Researcher: The target is a TonB C-terminal domain-containing protein from Paremcibacter congregatus, possibly just one domain of it: MMNIKHMIKIAVATALISLPFVSVNSASANEVADWQGKVGQKIAKKQIYPRSAMRKEIEGSAKIKVSIARTGEIKNFEMIEKTGHDVLDQEVPKLMDRLNPLPTPPASLTDDQLSFVMPISWRLQ

The starting design is a 65-residue minibinder: SAMTRRERRVSLRLDDRTVARVRRDGDVAAGRRFLEAVRPLVRTPGDLQMYNGLEHEVEEAIAAL

Modelled complex:
Amino acid sequence: MMNIKHMIKIAVATALISLPFVSVNSASANEVADWQGKVGQKIAKKQIYPRSAMRKEIEGSAKIKVSIARTGEIKNFEMIEKTGHDVLDQEVPKLMDRLNPLPTPPASLTDDQLSFVMPISWRLQ
Amino acid sequence: SAMTRRERRVSLRLDDRTVARVRRDGDVAAGRRFLEAVRPLVRTPGDLQMYNGLEHEVEEAIAAL
Repeated sequence: MMNIKHMIKIAVATALISLPFVSVNSASANEVADWQGKVGQKIAKKQIYPRSAMRKEIEGSAKIKVSIARTGEIKNFEMIEKTGHDVLDQEVPKLMDRLNPLPTPPASLTDDQLSFVMPISWRLQ
Repeated sequence: SAMTRRERRVSLRLDDRTVARVRRDGDVAAGRRFLEAVRPLVRTPGDLQMYNGLEHEVEEAIAAL
């Protein structure tokens, strides 16, 4: 039986975080990967499947452009790809509120890289 | 035990009576026992997202006491 800690790791792999590719040394690349992992873990921990969507077996995926401050505070977000279902689209702002603030990003991220795409999926499988 | 995905989803749904027992009777232990009883049923990311919802509801009910 898979416990919650293993499920969180699996969910992190499903919730991919897209950042611009950067030319960094190996220590900076490790910091970015570690931070991306922490963000993914928070998403897995805070994402909720709405009950009405669950009852109706509604699935969907969104892509959310997120901008954060150096503190990790979420300054802005925009759904650049909606799920196609109002019930799931309406969950996105609630999720952003529960995620705020994100883990503090490493100093090796530039200001431009503090805006990134967050893919979010609701799947019953 | 080979529960189907649908059976797990039914079992993971919050029982409104459990939340009511926390809110009405202050029965924090009933809320926590429910979360513990359903936790082993979490196998997929969707199950985890449902569990997070149950946990959120129970925790809000406890905080309101």

How does it sit?

Modeller: All structures and binding outcomes here are computed, and none has been measured. The binder's third helix makes most of the interface. Its Gln49 lies against target Gln47, Ile48 and Tyr49, with a backbone-to-backbone hydrogen bond to Tyr49. Its Asn52 hydrogen-bonds to the backbone of target Ala44, Lys45 and Gln47, while its Met50 meets target Met54 and its His56 meets target Ile48. From the first helix, binder Arg9 forms a salt bridge with target Glu57.

Researcher: Take that as the template, meaning the best design so far. Does mutating binder arginine 39 to isoleucine and leucine 48 to methionine improve recognition?

Modeller: No, predicted recognition worsens. In the second helix, binder Ile39 keeps the contact with target Ile4 and adds Met7. However, binder Met48 gives up the leucine's packing against target Ile4, Met7 and Ala44 for Ala11. That may be a poor trade, though neither mutation is isolated.

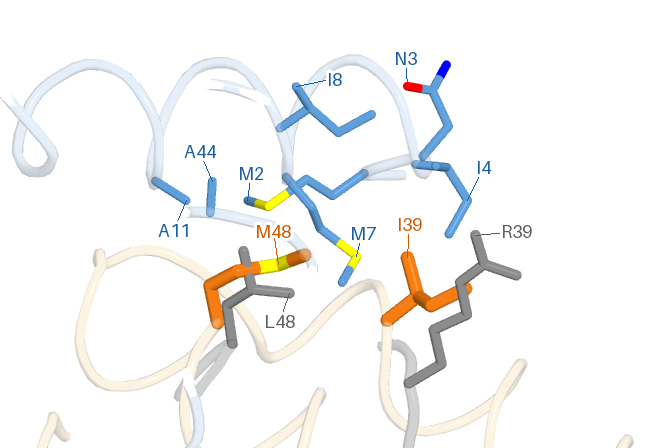
Leucine 48 to methionine and arginine 39 to isoleucine near target Ile4, Met7, Ala11 and Ala44, with old side chains gray, new ones orange and target residues blue. Throughout, dashed lines are the polar contacts of just the one model drawn; a bond that most other predictions lack is treated as absent in the text.

Researcher: How would you describe the impact of glycine 53 to glutamate?

Modeller: Strongly negative, by prediction. Binder Gly53, in the third helix, only grazes target Ile48, and with glutamate the binder cannot be placed reliably. A charge may be unwelcome beside that hydrophobic side chain.

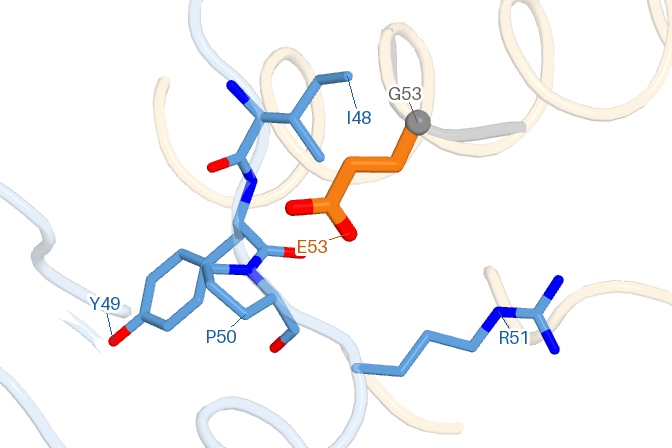
Glycine 53 to glutamate, overlaid on the template's pose, near target Ile48, Tyr49 and Arg51.

Researcher: Would arginine 5 to leucine, valine 42 to phenylalanine and glutamine 49 to leucine be a gain or a loss?

Modeller: A predicted loss. Binder position 5 leaves target Gln125, and loop position 42 leaves target Met7. Binder Leu49 keeps the backbone bond to target Tyr49 but loses Ile48 and, lacking a polar side chain, the hydrogen bond to Ser121. The binder shifts, and new contacts, including a salt bridge from its Asp15 to target Arg51, apparently do not compensate.

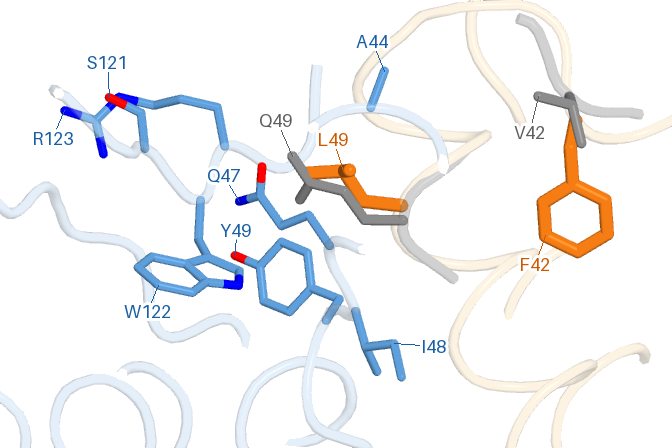
Glutamine 49 to leucine and valine 42 to phenylalanine, with target Gln47, Ile48, Tyr49 and Ser121.

Researcher: Is binding diminished with arginine 9 to alanine, arginine 13 to serine and glutamate 57 to glutamine?

Modeller: Yes, predicted binding is greatly diminished, with no dependable placement. Binder Arg13 and Glu57 only brush the target, whereas binder Arg9 rests on target Met54 and pairs with target Glu57. Losing that arginine is the likeliest cause, though unproven.

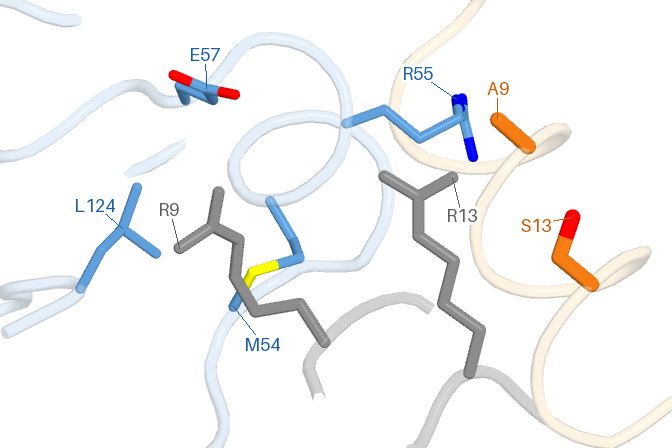
Arginine 9 to alanine and arginine 13 to serine, overlaid on the template's pose, near target Met54, Arg55 and Glu57.

Researcher: True or false: relative to the template, methionine 50 to tryptophan with asparagine 52 to tryptophan would favor binding.

Modeller: False; it is expected to disfavor binding strongly, and no convincing complex emerges. Tryptophan probably cannot reproduce the hydrogen bonds of binder Asn52's small amide, and at position 50 it may crowd target Met54.

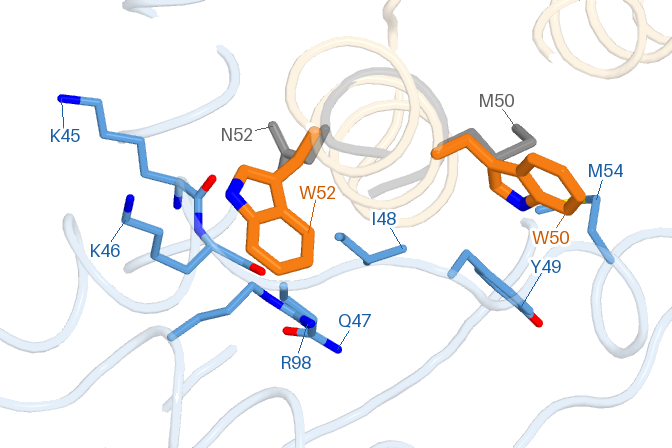
Asparagine 52 and methionine 50 to tryptophan, overlaid on the template's pose, near target Lys45, Gln47 and Met54.

Researcher: Do arginine 9 to asparagine, arginine 13 to tryptophan and tyrosine 51 to leucine confer improved recognition?

Modeller: No, modelled recognition worsens sharply, and the placement is uncertain. Binder Arg9's charge is again removed. Binder Tyr51 has no consistent target contact, but might support the binder's own fold.

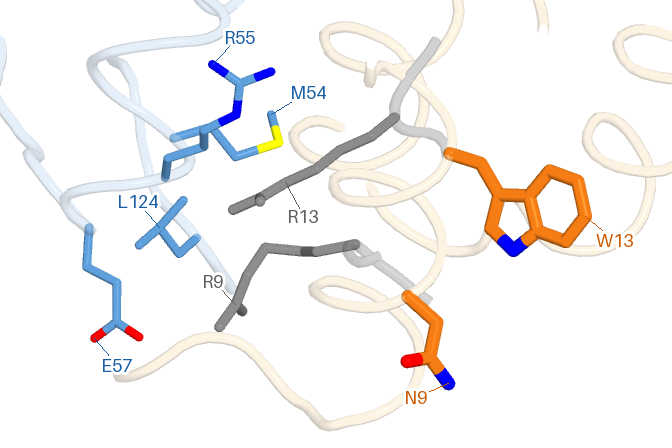
Arginine 9 to asparagine and arginine 13 to tryptophan near target Met54, Arg55 and Glu57.

Researcher: What is the impact of glycine 46 to valine?

Modeller: Positive, the predictions suggest, so this becomes the template. Binder Gly46, early in the third helix, hardly reaches target Tyr49 and Arg123, while valine settles against Tyr49 and Leu124. That hydrophobic packing plausibly explains the gain. Binder Arg9 also exchanges target Met54 and Glu57 for a hydrogen bond to the backbone of Leu124.

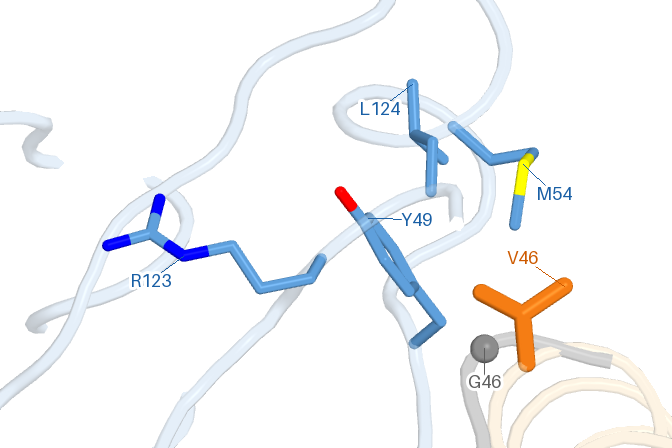
Glycine 46 to valine near target Tyr49, Arg123 and Leu124.

Researcher: Would asparagine 52 to glutamine be a gain or a loss?

Modeller: A large predicted loss, leaving no reliable pose. Binder Asn52 bonds to the backbone of target Ala44, Lys45 and Gln47. Glutamine carries the same amide one carbon farther out, so reach probably matters as much as chemistry.

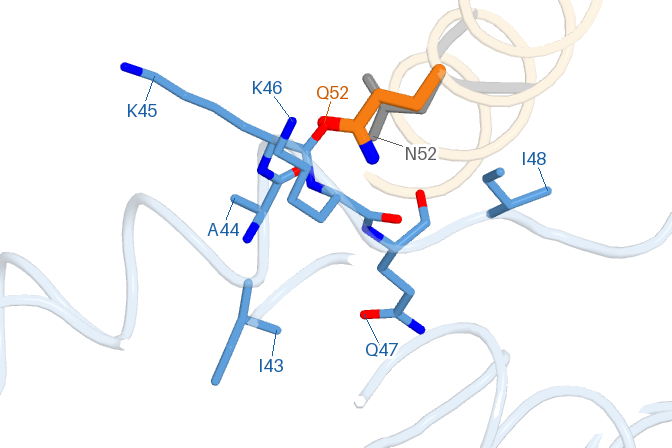
Asparagine 52 to glutamine, overlaid on the template's pose, near target Ala44, Lys45 and Gln47.

Researcher: Is binding diminished with arginine 33 to alanine and histidine 56 to arginine?

Modeller: Yes, severely in the prediction, and the binder finds no clear position. Binder Arg33, in the second helix, has no lasting target contact, so suspicion falls on replacing His56, which leans on target Ile48.

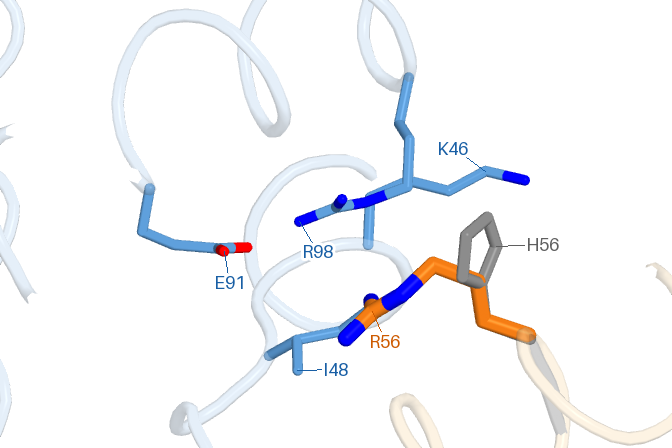
Histidine 56 to arginine, overlaid on the template's pose, near target Ile48, Glu91 and Arg98.

Researcher: True or false: histidine 56 to arginine alone would favor binding.

Modeller: False; on this template it strongly disfavors predicted binding. Binder Arg56 keeps target Ile48 and gains a salt bridge with Glu91, but approaches the target's positively charged Arg98. Repulsion may outweigh the new pairing in this setting.

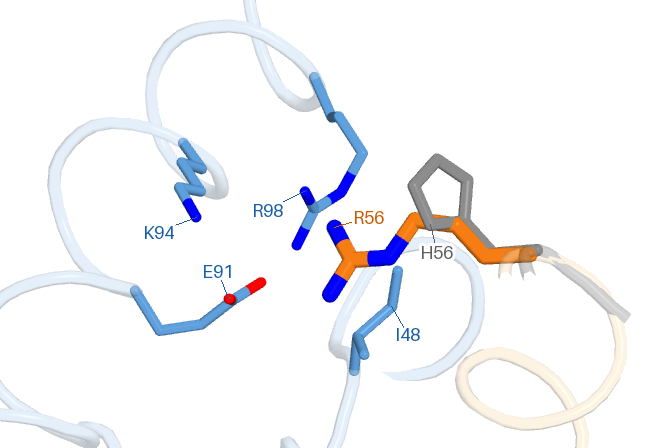
Histidine 56 to arginine near target Ile48, Glu91 and Arg98, with the old binder overlaid on the new pose.

Researcher: Do valine 46 to isoleucine, glutamine 49 to glycine and glutamate 57 to tyrosine improve recognition?

Modeller: No, computed recognition is far worse, without a trustworthy pose. Glycine removes binder Gln49's side chain from target Gln47, Ile48 and Tyr49, and may loosen the helix. The other mutations could also contribute.

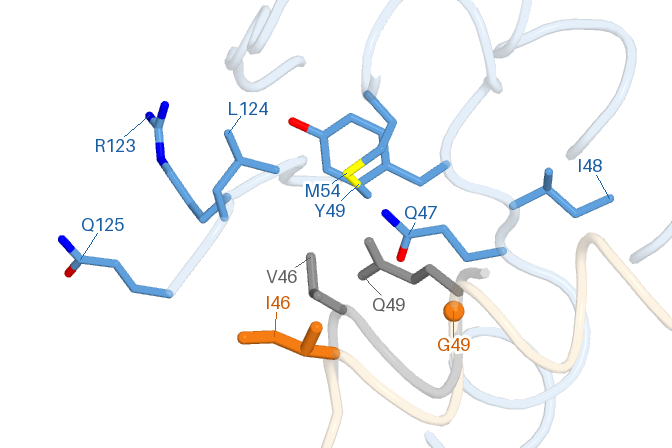
Valine 46 to isoleucine and glutamine 49 to glycine, overlaid on the template's pose, near target Gln47, Tyr49 and Leu124.

Researcher: How would you describe the impact of arginine 5 to serine with glutamate 57 to leucine?

Modeller: Very negative, as modelled, with no settled placement. In the template, binder Arg5 merely skims target Gln125, and binder Glu57 skims target Arg51. Those contacts do not explain so large a drop.

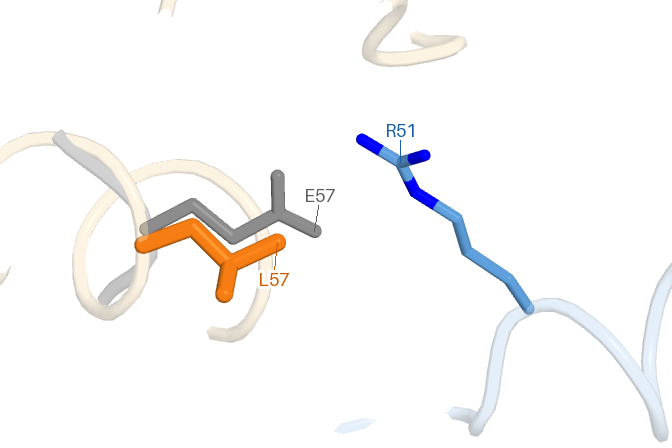
Binder glutamate 57 to leucine, overlaid on the template's pose, near target Arg51.

Researcher: Would glutamine 49 to threonine with histidine 56 to aspartate be a gain or a loss?

Modeller: A heavy loss is predicted, and the pose is unresolved. Both original binder residues touch target Ile48. Their shorter replacements may not reach it, and both tend to be poor helix formers.

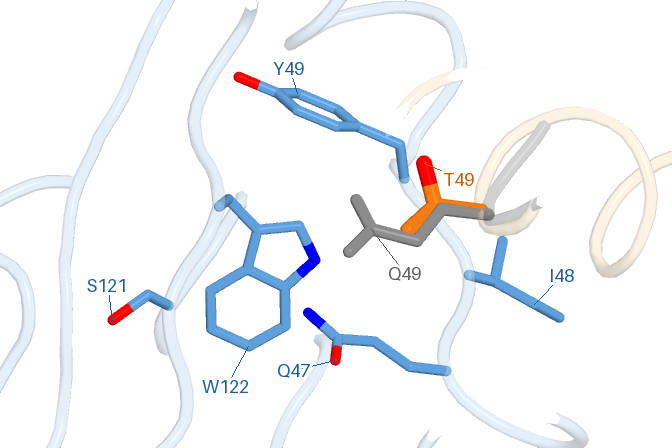
Glutamine 49 to threonine, overlaid on the template's pose, near target Gln47, Ile48, Tyr49 and Ser121.

Researcher: Is binding diminished with methionine 50 to leucine, glycine 53 to phenylalanine and histidine 56 to arginine?

Modeller: Yes, expected binding falls steeply, with no credible pose. These binder positions face target Met54 and Ile48. Binder Arg56 alone is very damaging on this template, so the result says little about the other two mutations.

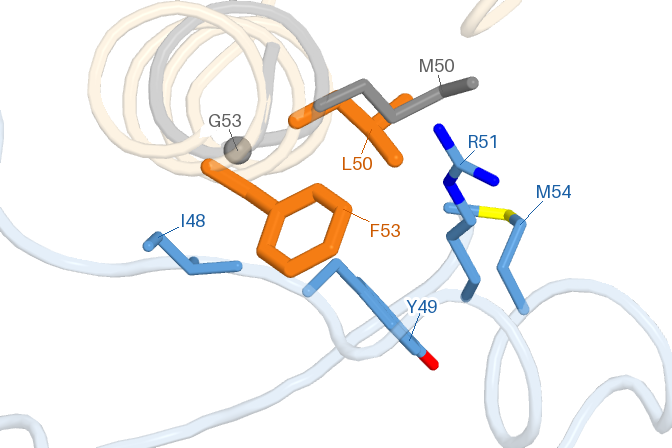
Methionine 50 to leucine and glycine 53 to phenylalanine, overlaid on the template's pose, near target Ile48, Arg51 and Met54.

Researcher: True or false: serine 11 to isoleucine, valine 46 to glycine and glycine 53 to phenylalanine would favor binding.

Modeller: True, by a large predicted margin, and this becomes the template. Where glycine scarcely met target Ile48, binder Phe53 covers target Ile48, Arg51 and Met54. Binder position 11 has no stable target contact either way, and position 46 surrenders the valine's packing. The binder shifts, and its Arg8 forms a salt bridge with target Glu57. An aromatic ring suits those largely nonpolar surfaces, including the arginine's stem, but its share of the gain is not isolated.

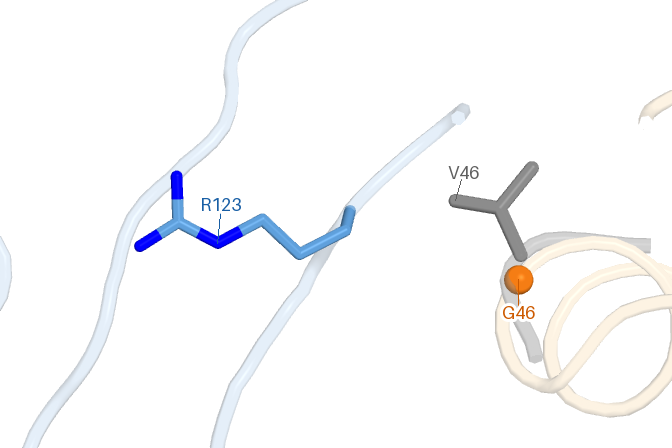
Valine 46 to glycine near target Arg123, with the old binder overlaid on the new pose.

Researcher: Does proline 40 to tyrosine with asparagine 52 to glutamine improve recognition?

Modeller: No, predicted recognition worsens. Binder Tyr40, in the second helix, picks up target Met1. But binder Gln52 keeps the backbone hydrogen bond only to target Ala44, losing those to Lys45 and Gln47, which again suggests that the longer amide fits poorly.

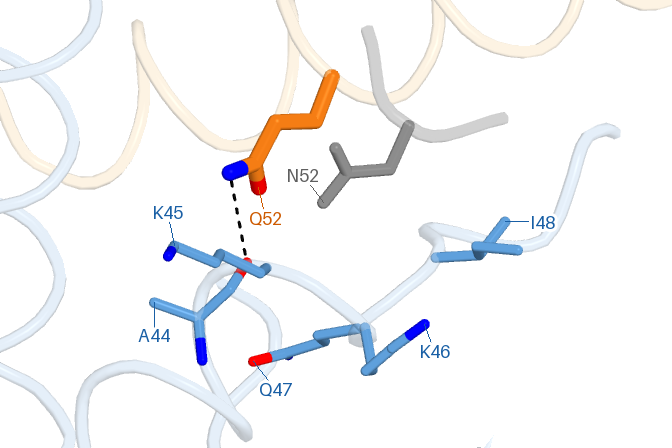
Asparagine 52 to glutamine near target Ala44, Lys45 and Gln47.

Researcher: What is the impact of arginine 43 to glutamine with methionine 50 to leucine?

Modeller: Negative, according to the prediction. Binder loop position 43 holds no steady contact before or after. Binder Leu50 still meets target Met54, but binder Gln49 loses a hydrogen bond to target Gln47. Branched leucine may fit less well than flexible methionine, though the contacts leave the cause open.

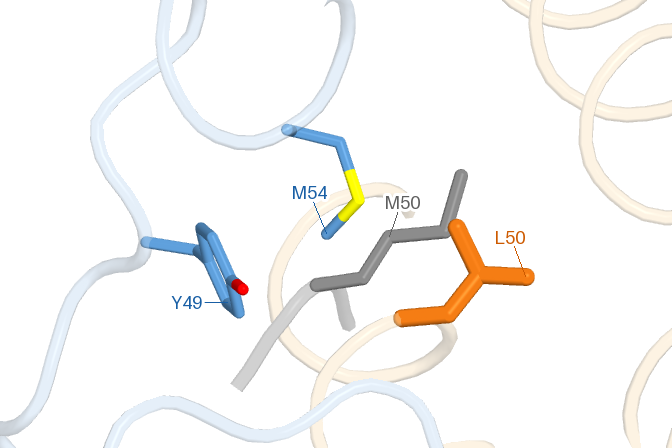
Methionine 50 to leucine near target Tyr49 and Met54.

Researcher: Would leucine 12 to tyrosine with histidine 56 to arginine be a gain or a loss?

Modeller: A predicted gain, and both mutations are carried forward. In the first helix, binder Tyr12 lies against target Arg51 and Met54 as leucine did, perhaps covering them more fully. Binder Arg8 gains target Met54 as binder Phe53 leaves it, and binder Gln49 regains target Ile48. Binder Arg56 keeps target Ile48 and again sits near Arg98. Either this template accommodates it better or the tyrosine outweighs its cost.

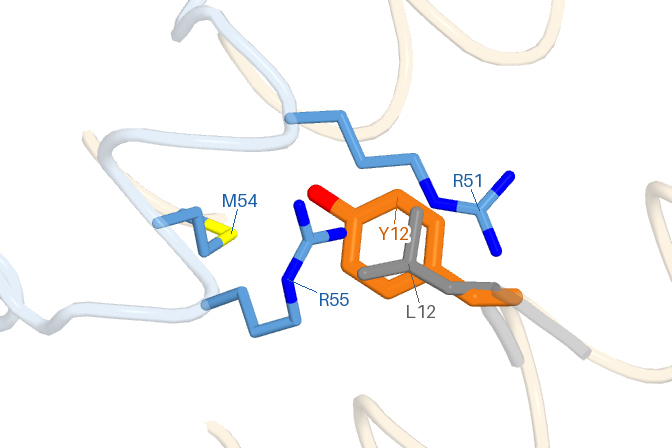
Leucine 12 to tyrosine near target Arg51, Met54 and Arg55.

Researcher: Which design is best overall?

Modeller: That one, which is predicted to bind far better than the start: SAMTRRERRVIYRLDDRTVARVRRDGDVAAGRRFLEAVRPLVRTPGDLQMYNFLEREVEEAIAAL

It carries serine 11 to isoleucine, leucine 12 to tyrosine, glycine 53 to phenylalanine and histidine 56 to arginine.

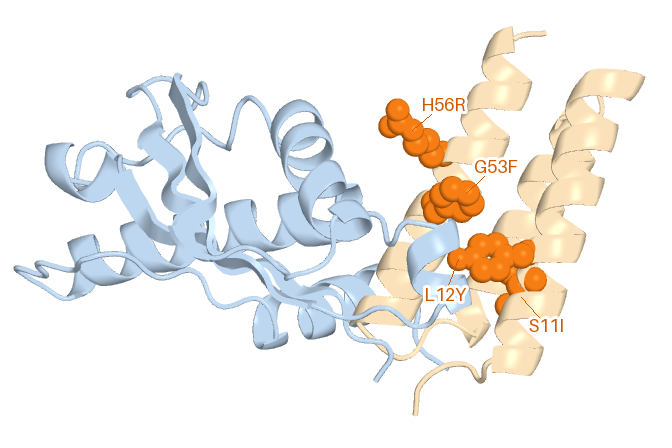
The whole final complex, target pale blue and binder pale orange, with side chains that differ from the start as orange spheres.

Researcher: What does this target want from a binder?

Modeller: The predictions favor a third helix that combines precise hydrogen bonds with nonpolar packing. That means binder Asn52 against the backbone of target Ala44, Lys45 and Gln47, binder Gln49 at target Tyr49 and Ser121, and binder Met50 against target Met54. They also favor designs with aromatic rings at binder positions 12 and 53, covering the patch of target Ile48, Arg51 and Met54. Complementary charges border it, with binder Arg5 and Arg8 pairing with target Glu57, and binder Asp16 with target Arg51.

They disfavor a longer side chain at binder position 52 and glutamate at 53. Designs replacing Gln49 or Met50 also fare worse, though always alongside other mutations. Some choices depend on context: binder Val46 helps alone yet is absent from the best design, while Arg56 hurts alone yet is present, so each needs judging afresh when the pose changes.